# Fitting a nanobody to the strands of an acyl dehydratase

The target was an acyl dehydratase from Halobacteria, a group of salt-loving archaea. The binding site lay across its β-strands and an adjoining loop, where small hydrophobic side chains and threonines sit among charged residues.

Target sequence: MPPQEGDTHVVERSFSPETVRQFADLSGDDQPRHTEPDPDGRLLVHGLLTATLPTEVGGELGVLGRTFEFEFHRPVYTGQTVRCACVVEAVEETDDRYDLTVGVTCTRDGDVVMTGSVTGIVEG

Starting nanobody: QVQLVESGGGLVQPGGSLRLSCAASGSTSGILVMGWYRQAPGEQRESVASMIVGRYPDYADSVKGRFTISRDNAKNTVALQMNSLKPEDTAVYYCHAFYRRGGRAAEYWGQGTQVTVSS

Computed backbone of the complex, before any changes:
């Protein structure tokens, strides 16, 4: 199906301490905030780990991402569920593809934790 | 700039209902999340319900099944229908909007409306 402005996709995820530690190792960002539990037993989730949620939507839709812009507004801790809403804000059709702009809004318990914009293409 | 105006608060008996309304004006096209927080005396402000990208409601566990958030797309208005009210719902309710446009993010708050649940 060709993409249309207004198309919206939502993914939800929580991150375990194990996942956060694996991402710390993978990314090289192993600051104590990501690897040592706070008094409630939680680790701080990396902003870029949260940003994998919109990339999951892109993979499902067959989007080849070109630009990614994210702004991180509030912390996410292990065990909290993040809801990421991706909205197609613009579609430009060319000869054999669609150029997309996608707005990204992620929340946790009603608080906005991340916003972003993604541009990319889908081949026709 | 976004301005938020709440209405609909008041005094109600336990088990009763109230409907809050919030209208957004100004540069409203960048609003990504619009909803309600509340603050009881001596407590921190907490999220109650939000409408994400004008489409996805989210609720605090303490109000699920009793409160319903809805949006009037034509007027940039969100409403909170509050049913089966309990004394612990007593608080000042604030309309909240999270705005982002062109890399600029901001949060806007209404002045609050008092909800009191008491016999």
């Amino acid at each position: 199906m060709p993409p249309q402005e207004g198309d919206t996709h939502v993914v939800e995820r929580s991150f375990s301490p194990e996942t956060v530690r694996q991402f710390a190792d993978l990314s090289g960002d192993d600051q104590p905030r990501h690897t040592e539990p706070d008094p409630d037993g939680r680790l701080l989730v990396h902003g870029l780990l949260t940003a994998t949620l919109p990339t999951e939507v892109g993979g499902e839709l067959g989007v080849l991402g070109r630009t990614f812009e994210f702004e991180f507004h509030r912390p996410v801790y292990t065990g909290q569920t993040v809801r990421c809403a991706c909205v197609v804000e613009a579609v430009e059709e060319t000869d054999d593809r669609y150029d997309l702009t996608v707005g990204v809004t992620c929340t946790r318990d009603g608080d906005v934790v991340m916003t972003g914009s993604v541009t990319g293409i889908v081949e026709g | 700039q976004v301005q938020l105006v709440e209405s609909g608060g008041g005094l109600v008996q336990p088990g009763g209902s109230l409907r809050l309304s919030c209208a957004a004006s100004g540069s409203t096209s960048g609003i990504l999340v619009m909803g309600w927080y509340r603050q009881a005396p001596g407590e921190q402000r907490e999220s109650v319900a939000s409408m994400i990208v004008g489409r996805y409601p989210d609720y605090a566990d303490s109000v699920k099944g009793r409160f319903t958030i809805s949006r009037d797309n034509a007027k940039n208005t969100v409403a909170l229908q509050m049913n089966s009210l309990k004394p612990e719902d007593t608080a000042v309710y604030y309309c909240h909007a999270f705005y982002r446009r062109g890399g600029r993010a901001a949060e806007y708050w209404g002045q609050g409306t008092q909800v009191t649940v008491s016999s």

All structures and binding outcomes here came from a predictive model's assessment of the interface, and none was measured. Each variant was built on and compared with the best design so far, called the baseline. Residues are numbered sequentially along each chain, without an antibody numbering scheme, and belong to the nanobody unless labelled as the target's.

At the start, Val33 in the first binding loop, CDR1, rested on target Val112. In CDR2, Ile52, Val53 and Tyr56 covered target Thr107, Val87, Thr8 and Val10. In CDR3, Phe98 lay against target His73, Val112 and Thr115, while Arg100 formed salt bridges with target Glu69 and Glu71. Framework residue Tyr37 hydrogen-bonded to target Asp111.

## CDR2 along the target's loop and strands

Changing Ser50 to Arg in CDR2 was predicted to make binding far worse. Serine had only grazed target Gly110, whereas arginine pressed against it and hydrogen-bonded to its backbone. Those added contacts did not explain the result, though a positive charge near target Arg83 may have been unfavorable.

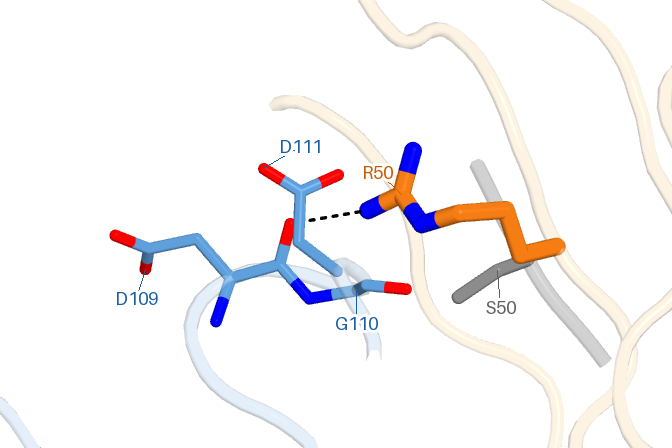
Ser50 to Arg beside target Asp109, Gly110 and Asp111, with the old side chain in gray, the new one in orange and target residues in blue. Dashes in these pictures mark polar contacts in a single prediction; the text follows the consensus of the predictions, so the two can differ.

With Val53 to Leu in CDR2 and Ala105 to Gly in CDR3, computed binding went down sharply. Valine had rested on target Val87, and alanine had brushed target Glu71 and His73. The variant could not be placed reliably on the target, so crowding by leucine and added flexibility from glycine remained only possible explanations.

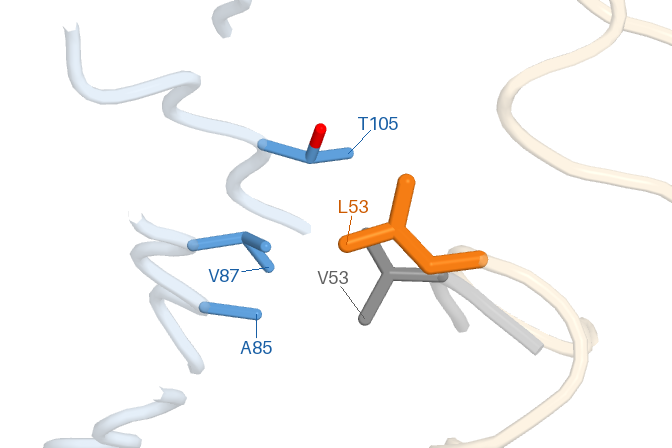
Val53 to Leu, shown with target Ala85, Val87 and Thr105.

## CDR1 and CDR3 around target Thr105

Leu32 to Val in CDR1, paired with Gly102 to Phe in CDR3, improved predicted binding. Leucine had made only glancing contact with target Thr105 and Thr115, but the shorter valine settled against target Thr105. Where glycine had lacked a steady partner, Phe102 lay against target Glu89 and made a backbone hydrogen bond to it.

CDR2 shifted too, with Ile52 trading target Thr107 for Ala85 and Val53 trading target Val87 for Thr8. Either edit could have driven the gain, and both entered the baseline.

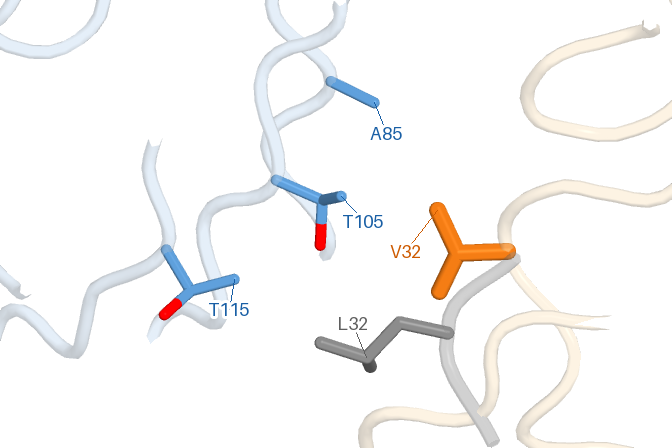
Leu32 to Val near target Ala85, Thr105 and Thr115.

The next variant, Val32 to Gln with Gly103 to Asn in CDR3, was predicted to bind much worse. Glutamine only skimmed target Val87, Glu89 and Thr105, and Asn103 lost glycine's faint contacts with target Glu89 and Ser117. Phe98 also came away from target Thr105. A long polar side chain may have fitted that threonine less well than compact valine, although the glycine edit could also have been responsible.

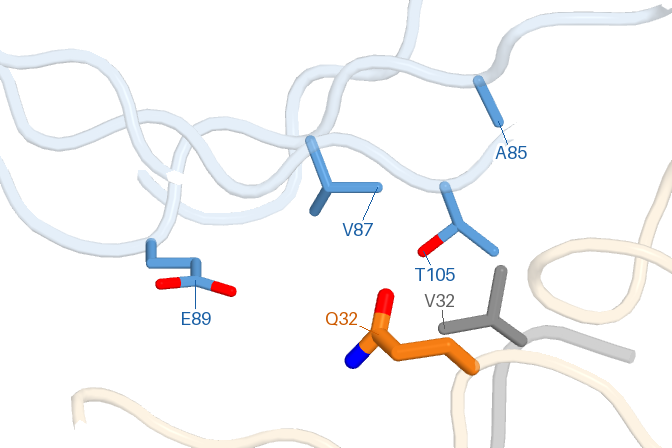
Val32 to Gln among target Ala85, Val87, Glu89 and Thr105.

Phe98 to Leu, alone in CDR3, greatly reduced predicted binding. The aromatic ring had spanned target Thr105, Val112 and Thr115, and no dependable binding arrangement emerged with leucine. This baseline apparently relied on the ring's broad surface.

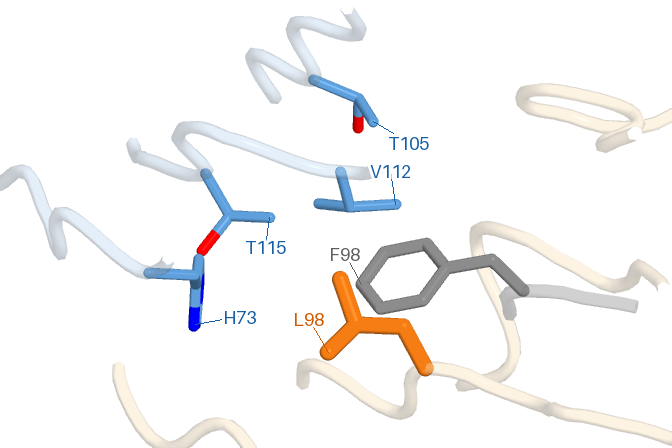
Phe98 to Leu with target His73, Thr105, Val112 and Thr115.

## CDR2 around target Val10 and Arg83

Two CDR2 edits, Ser50 to Asp and Ile52 to Leu, sent computed binding up. Asp50 replaced serine's marginal contact at target Gly110 with a salt bridge to target Arg83. Leu52 kept isoleucine's contacts with target Arg83 and Ala85 and also reached target Val10. Elsewhere, Tyr37 gained a hydrogen bond to the backbone of target Gly110, while Pro57 lost its backbone bond to target Arg83.

A preference for negative charge at position 50 would fit both this result and the earlier arginine result, but leucine's share could not be separated. Both edits were carried forward.

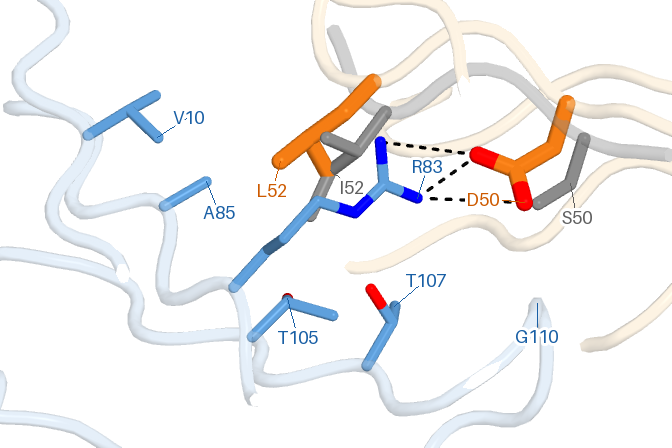
Ile52 to Leu and Ser50 to Asp, with target residues including Val10, Arg83, Ala85 and Gly110.

Val53 to Ser together with Phe102 to Arg was expected to hurt binding. Valine had sat against target Thr8, whereas serine scarcely reached target Ala85 and Val87. Arg102 lost phenylalanine's hold on target Glu89 and found no stable partner, despite its complementary charge. Leu52 also slipped off target Val10, so lost packing in either loop was a plausible cause.

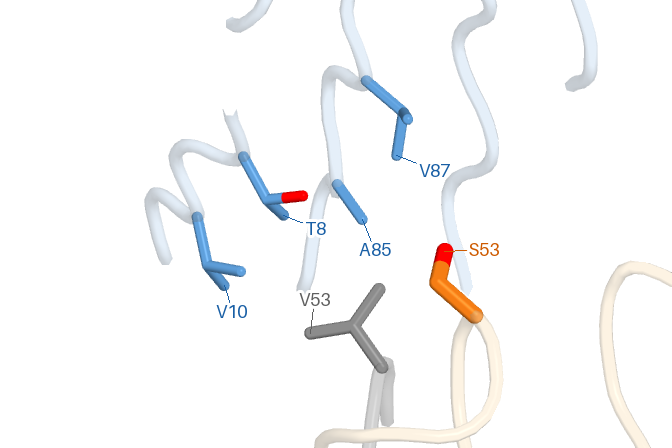
Val53 to Ser near target Thr8, Val10, Ala85 and Val87.

Predicted binding fell steeply for Leu52 to Gln combined with Phe98 to Met. Leucine had covered target Val10, Arg83 and Ala85, and phenylalanine had covered target Thr105, Val112 and Thr115. The variant's placement was too uncertain to reveal new contacts. Adding polarity to one patch and flexibility to the other may have loosened the fit.

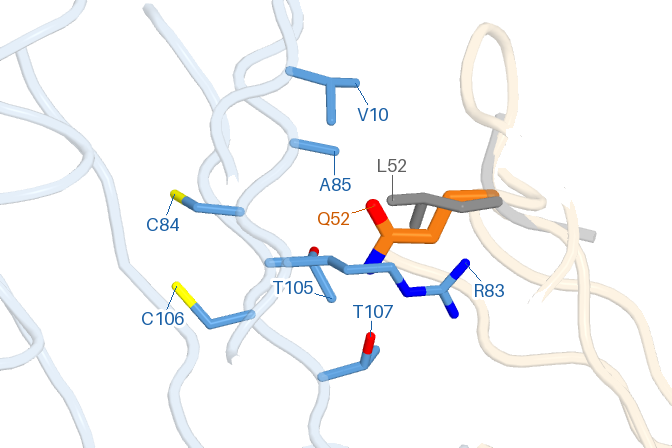
Leu52 to Gln, with the variant laid onto the earlier design's pose, near target residues including Val10, Arg83 and Ala85.

## The flanks near target Thr115 and Arg83

In CDR3, Arg100 to Ser and Gly103 to Met left predicted binding about unchanged. Arginine had lain along target Thr115 and Gly116, hydrogen-bonding to the latter's backbone and to target Ser117. Serine made only slight contacts, but methionine reached well beyond glycine to cover target Glu69, Glu71, Gly116 and Ser117. One edit may have offset the other, and neither was kept.

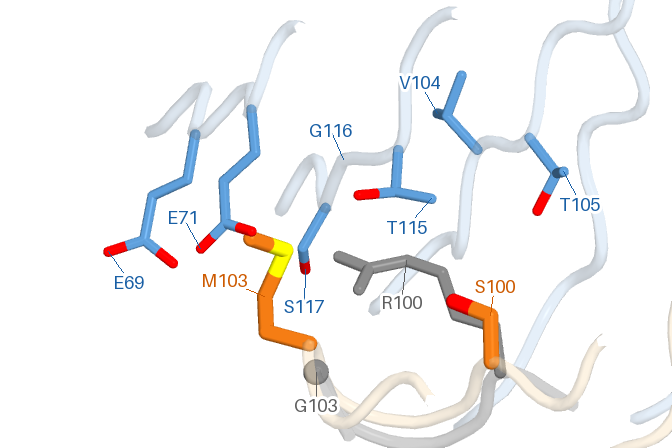
Arg100 to Ser and Gly103 to Met, with target residues including Glu69, Glu71, Thr115, Gly116 and Ser117.

A variant carrying Tyr56 to Met in CDR2 and Arg100 to Tyr was predicted to bind about as well as the baseline. Met56 kept the contact with target Val10 and lay against target Glu12 and Arg83, though the backbone hydrogen bond to that arginine disappeared. Tyr100 preserved the contacts with target Thr115 and Gly116 but dropped the bond to target Ser117. The replacements seemed to do similar jobs, and the baseline stood.

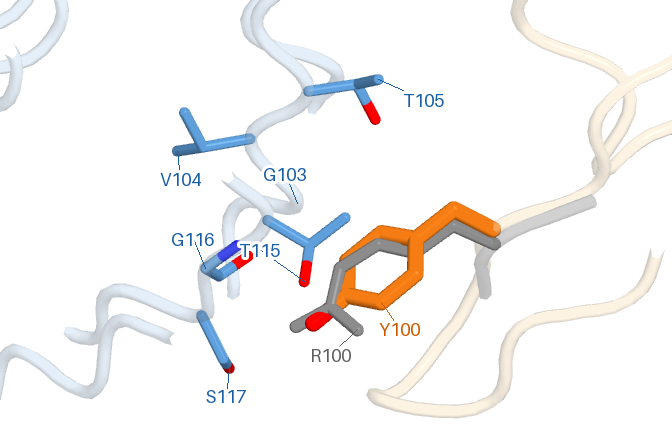
Arg100 to Tyr beside target residues including Thr115, Gly116 and Ser117.

For Asp58 to Asn in CDR2, computed binding stayed roughly level. The neutral amide still rested against target Arg83 but gave up the salt bridge. That charge pair appeared dispensable, perhaps because Asp50 already paired with the same arginine. Asp58 was retained.

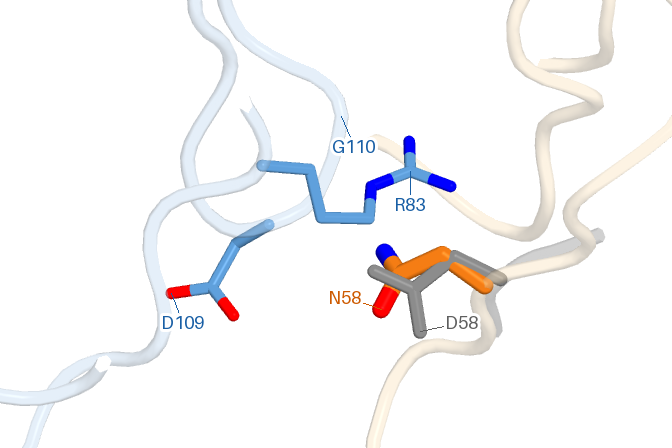
Asp58 to Asn with target Arg83, Asp109 and Gly110.

Arg100 to Asn, made on its own, was expected to help binding. Asparagine stayed against target Thr115 but exchanged arginine's hydrogen bonds to target Gly116 and Ser117 for bonds to target Thr105 and the backbone of target Val104. Phe102 also gained contact with target Thr101, and framework Ser47 with target Gly110.

A short amide can both donate and accept hydrogen bonds, and it has less flexibility to lose than arginine, which may have suited these strands. Asn100 joined the baseline.

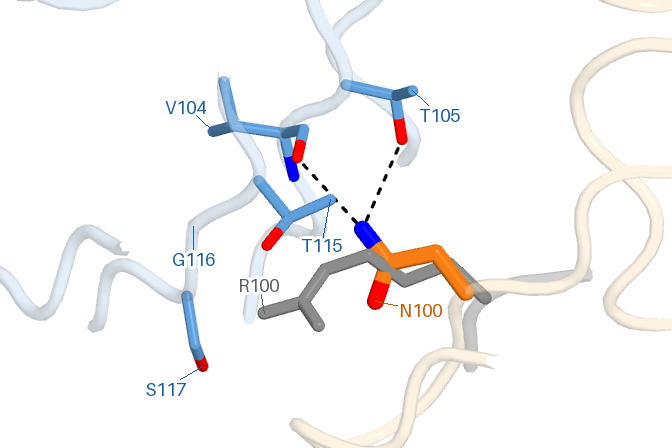
Arg100 to Asn among target Val104, Thr105, Thr115, Gly116 and Ser117.

## The CDR2 rim and the central strands

Arg55 to Lys and Pro57 to Phe, both in CDR2, reduced predicted binding. Lysine lost arginine's light touch on target Thr8, and phenylalanine, like proline, hardly met target Arg83. The larger changes were indirect: Asp50 lost its salt bridge to target Arg83, and Leu52 left target Val10. Proline's rigid ring may have held the loop in shape, although the pair did not isolate its role.

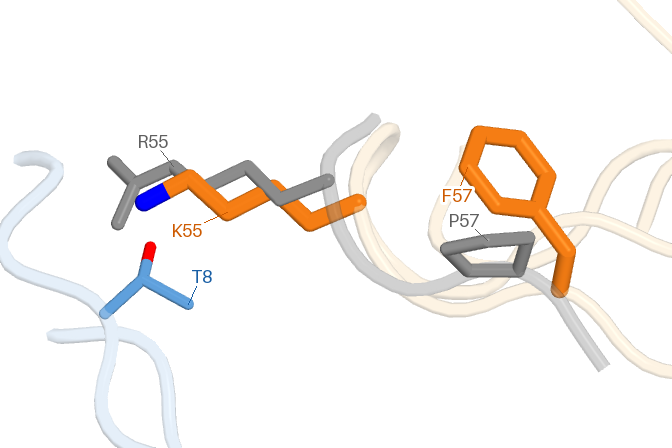
Pro57 to Phe and Arg55 to Lys, shown with target Thr8.

Combining Val32 to Glu with Tyr56 to Lys was expected to hurt badly. Valine had sat on target Thr105, while tyrosine had covered target Val10 and made a backbone hydrogen bond to target Arg83. No trustworthy complex emerged for the variant. Charged groups are costly to withdraw from water, which may have made them poor substitutes at these packing positions.

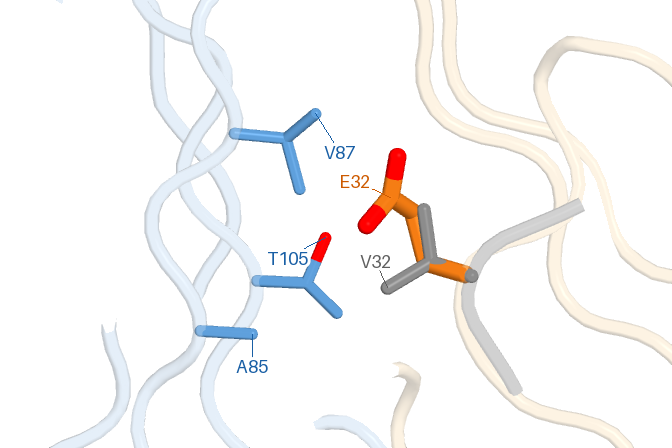
Val32 to Glu near target Ala85, Val87 and Thr105.

Phe98 to Leu was then tried on the current baseline, and predicted binding was essentially unchanged. Leucine held on to target Thr105 and Val112 but not Thr115, which the nanobody's Ala105 now contacted. Asn100 also left target Thr115 and gained a hydrogen bond to the backbone of target Gly116.

The same edit had been very costly earlier, suggesting that the intervening edits at positions 50, 52 and 100 had made the interface less dependent on the ring. Phe98 stayed in the baseline.

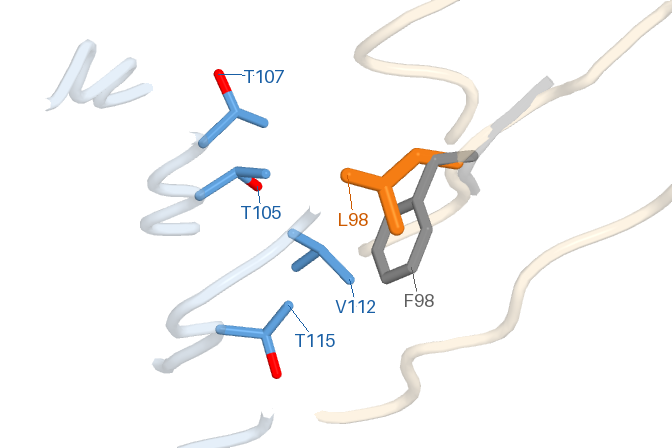
Phe98 to Leu with target Thr105, Thr107, Val112 and Thr115.

With Leu52 to Ile and Tyr56 to Asp, computed binding dropped a long way. Isoleucine kept the contacts with target Arg83 and Ala85, and aspartate kept the backbone hydrogen bond to target Arg83, but both positions lost target Val10. Arg55 moved against that valine, apparently without making up for the lost hydrophobic cover.

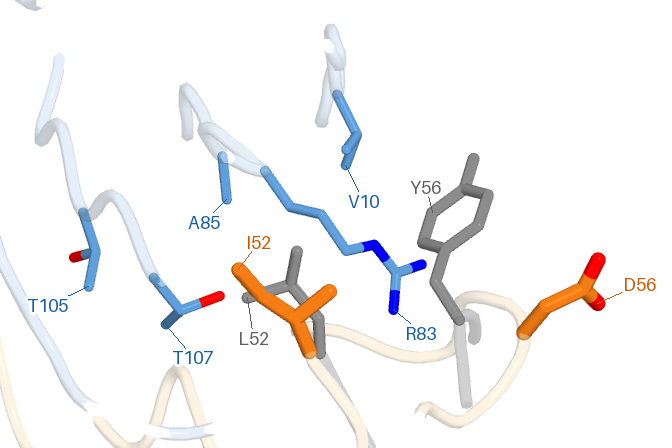
Leu52 to Ile and Tyr56 to Asp, with target residues including Val10, Arg83 and Ala85.

## The CDR3 backbone

The variant with Ala106 to Pro in CDR3 was predicted to bind worse. Neither residue had a lasting target contact, yet Asn100 came off target Thr115 and Phe102 came off target Thr101. Proline restricts backbone geometry and may have displaced the part of the loop that met the target.

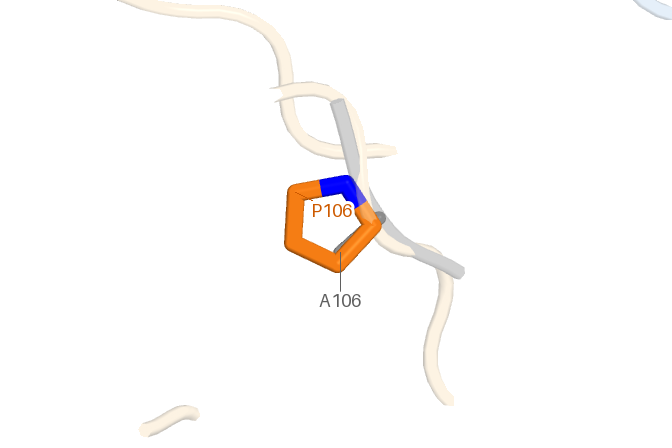
Ala106 to Pro, with no target residue close enough to be drawn.

Phe98 to Pro with Arg101 to Asp, also in CDR3, strongly reduced predicted binding. Phenylalanine had spanned target Thr105, Val112 and Thr115, and arginine had leaned on target Glu89. The variant had no reliable modelled position. Proline could have distorted the backbone, aspartate could have repelled the target glutamate, or both.

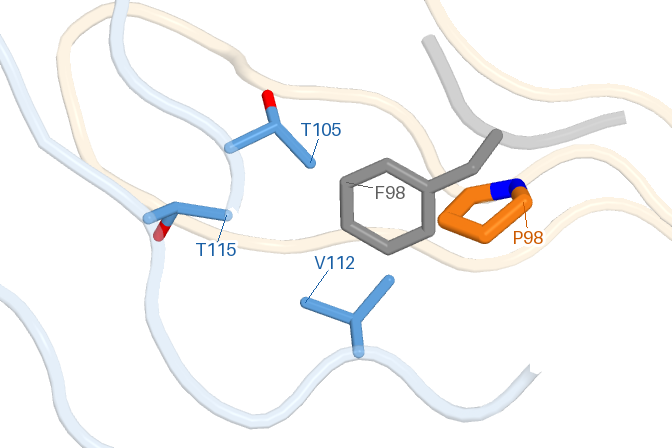
Phe98 to Pro beside target Thr105, Val112 and Thr115.

## The whole interface

The best design carried Leu32 to Val, Ser50 to Asp, Ile52 to Leu, Arg100 to Asn and Gly102 to Phe. It was predicted to bind far better than the starting nanobody, and its interface was modelled with confidence.

Final sequence: QVQLVESGGGLVQPGGSLRLSCAASGSTSGIVVMGWYRQAPGEQRESVADMLVGRYPDYADSVKGRFTISRDNAKNTVALQMNSLKPEDTAVYYCHAFYNRFGRAAEYWGQGTQVTVSS

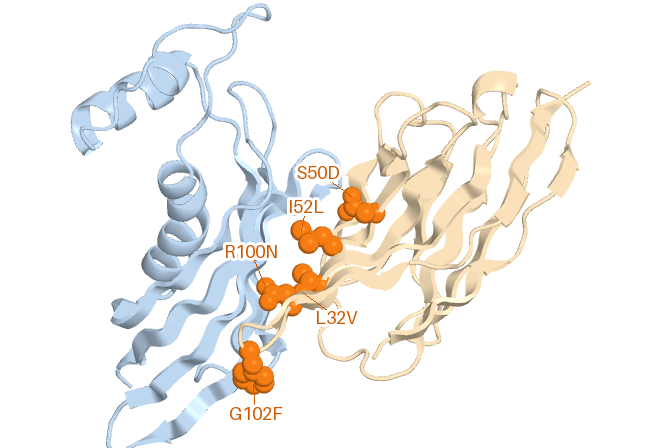
The whole final complex, with the target in pale blue, the nanobody in pale orange and side chains that differ from the start as orange spheres.

The predictions favored hydrophobic side chains fitted closely to the strands: compact Val32 on target Thr105, Leu52 and Tyr56 over target Val10, Val53 on target Thr8, and Phe102 against target Glu89, Ala90 and Thr101. Support for these came from paired edits, so their individual shares remained uncertain. Over target Val112, phenylalanine was the safer choice at position 98, with leucine tolerated only in the later design.

Among polar contacts, the predictions favored an acidic side chain at position 50 facing target Arg83, while the charge at position 58 appeared optional. The one predicted gain traced to a single edit was the short amide of Asn100, hydrogen-bonded to target Val104 and Thr105.

The predictions disfavored arginine at position 50, proline at 106, and variants that put polar or charged residues in place of the packing side chains at 32, 52, 53, 56 or 102. They also argued for caution in enlarging Val53, removing Pro57 or placing proline at 98, and for preserving loop shape even where a residue makes little contact with the target.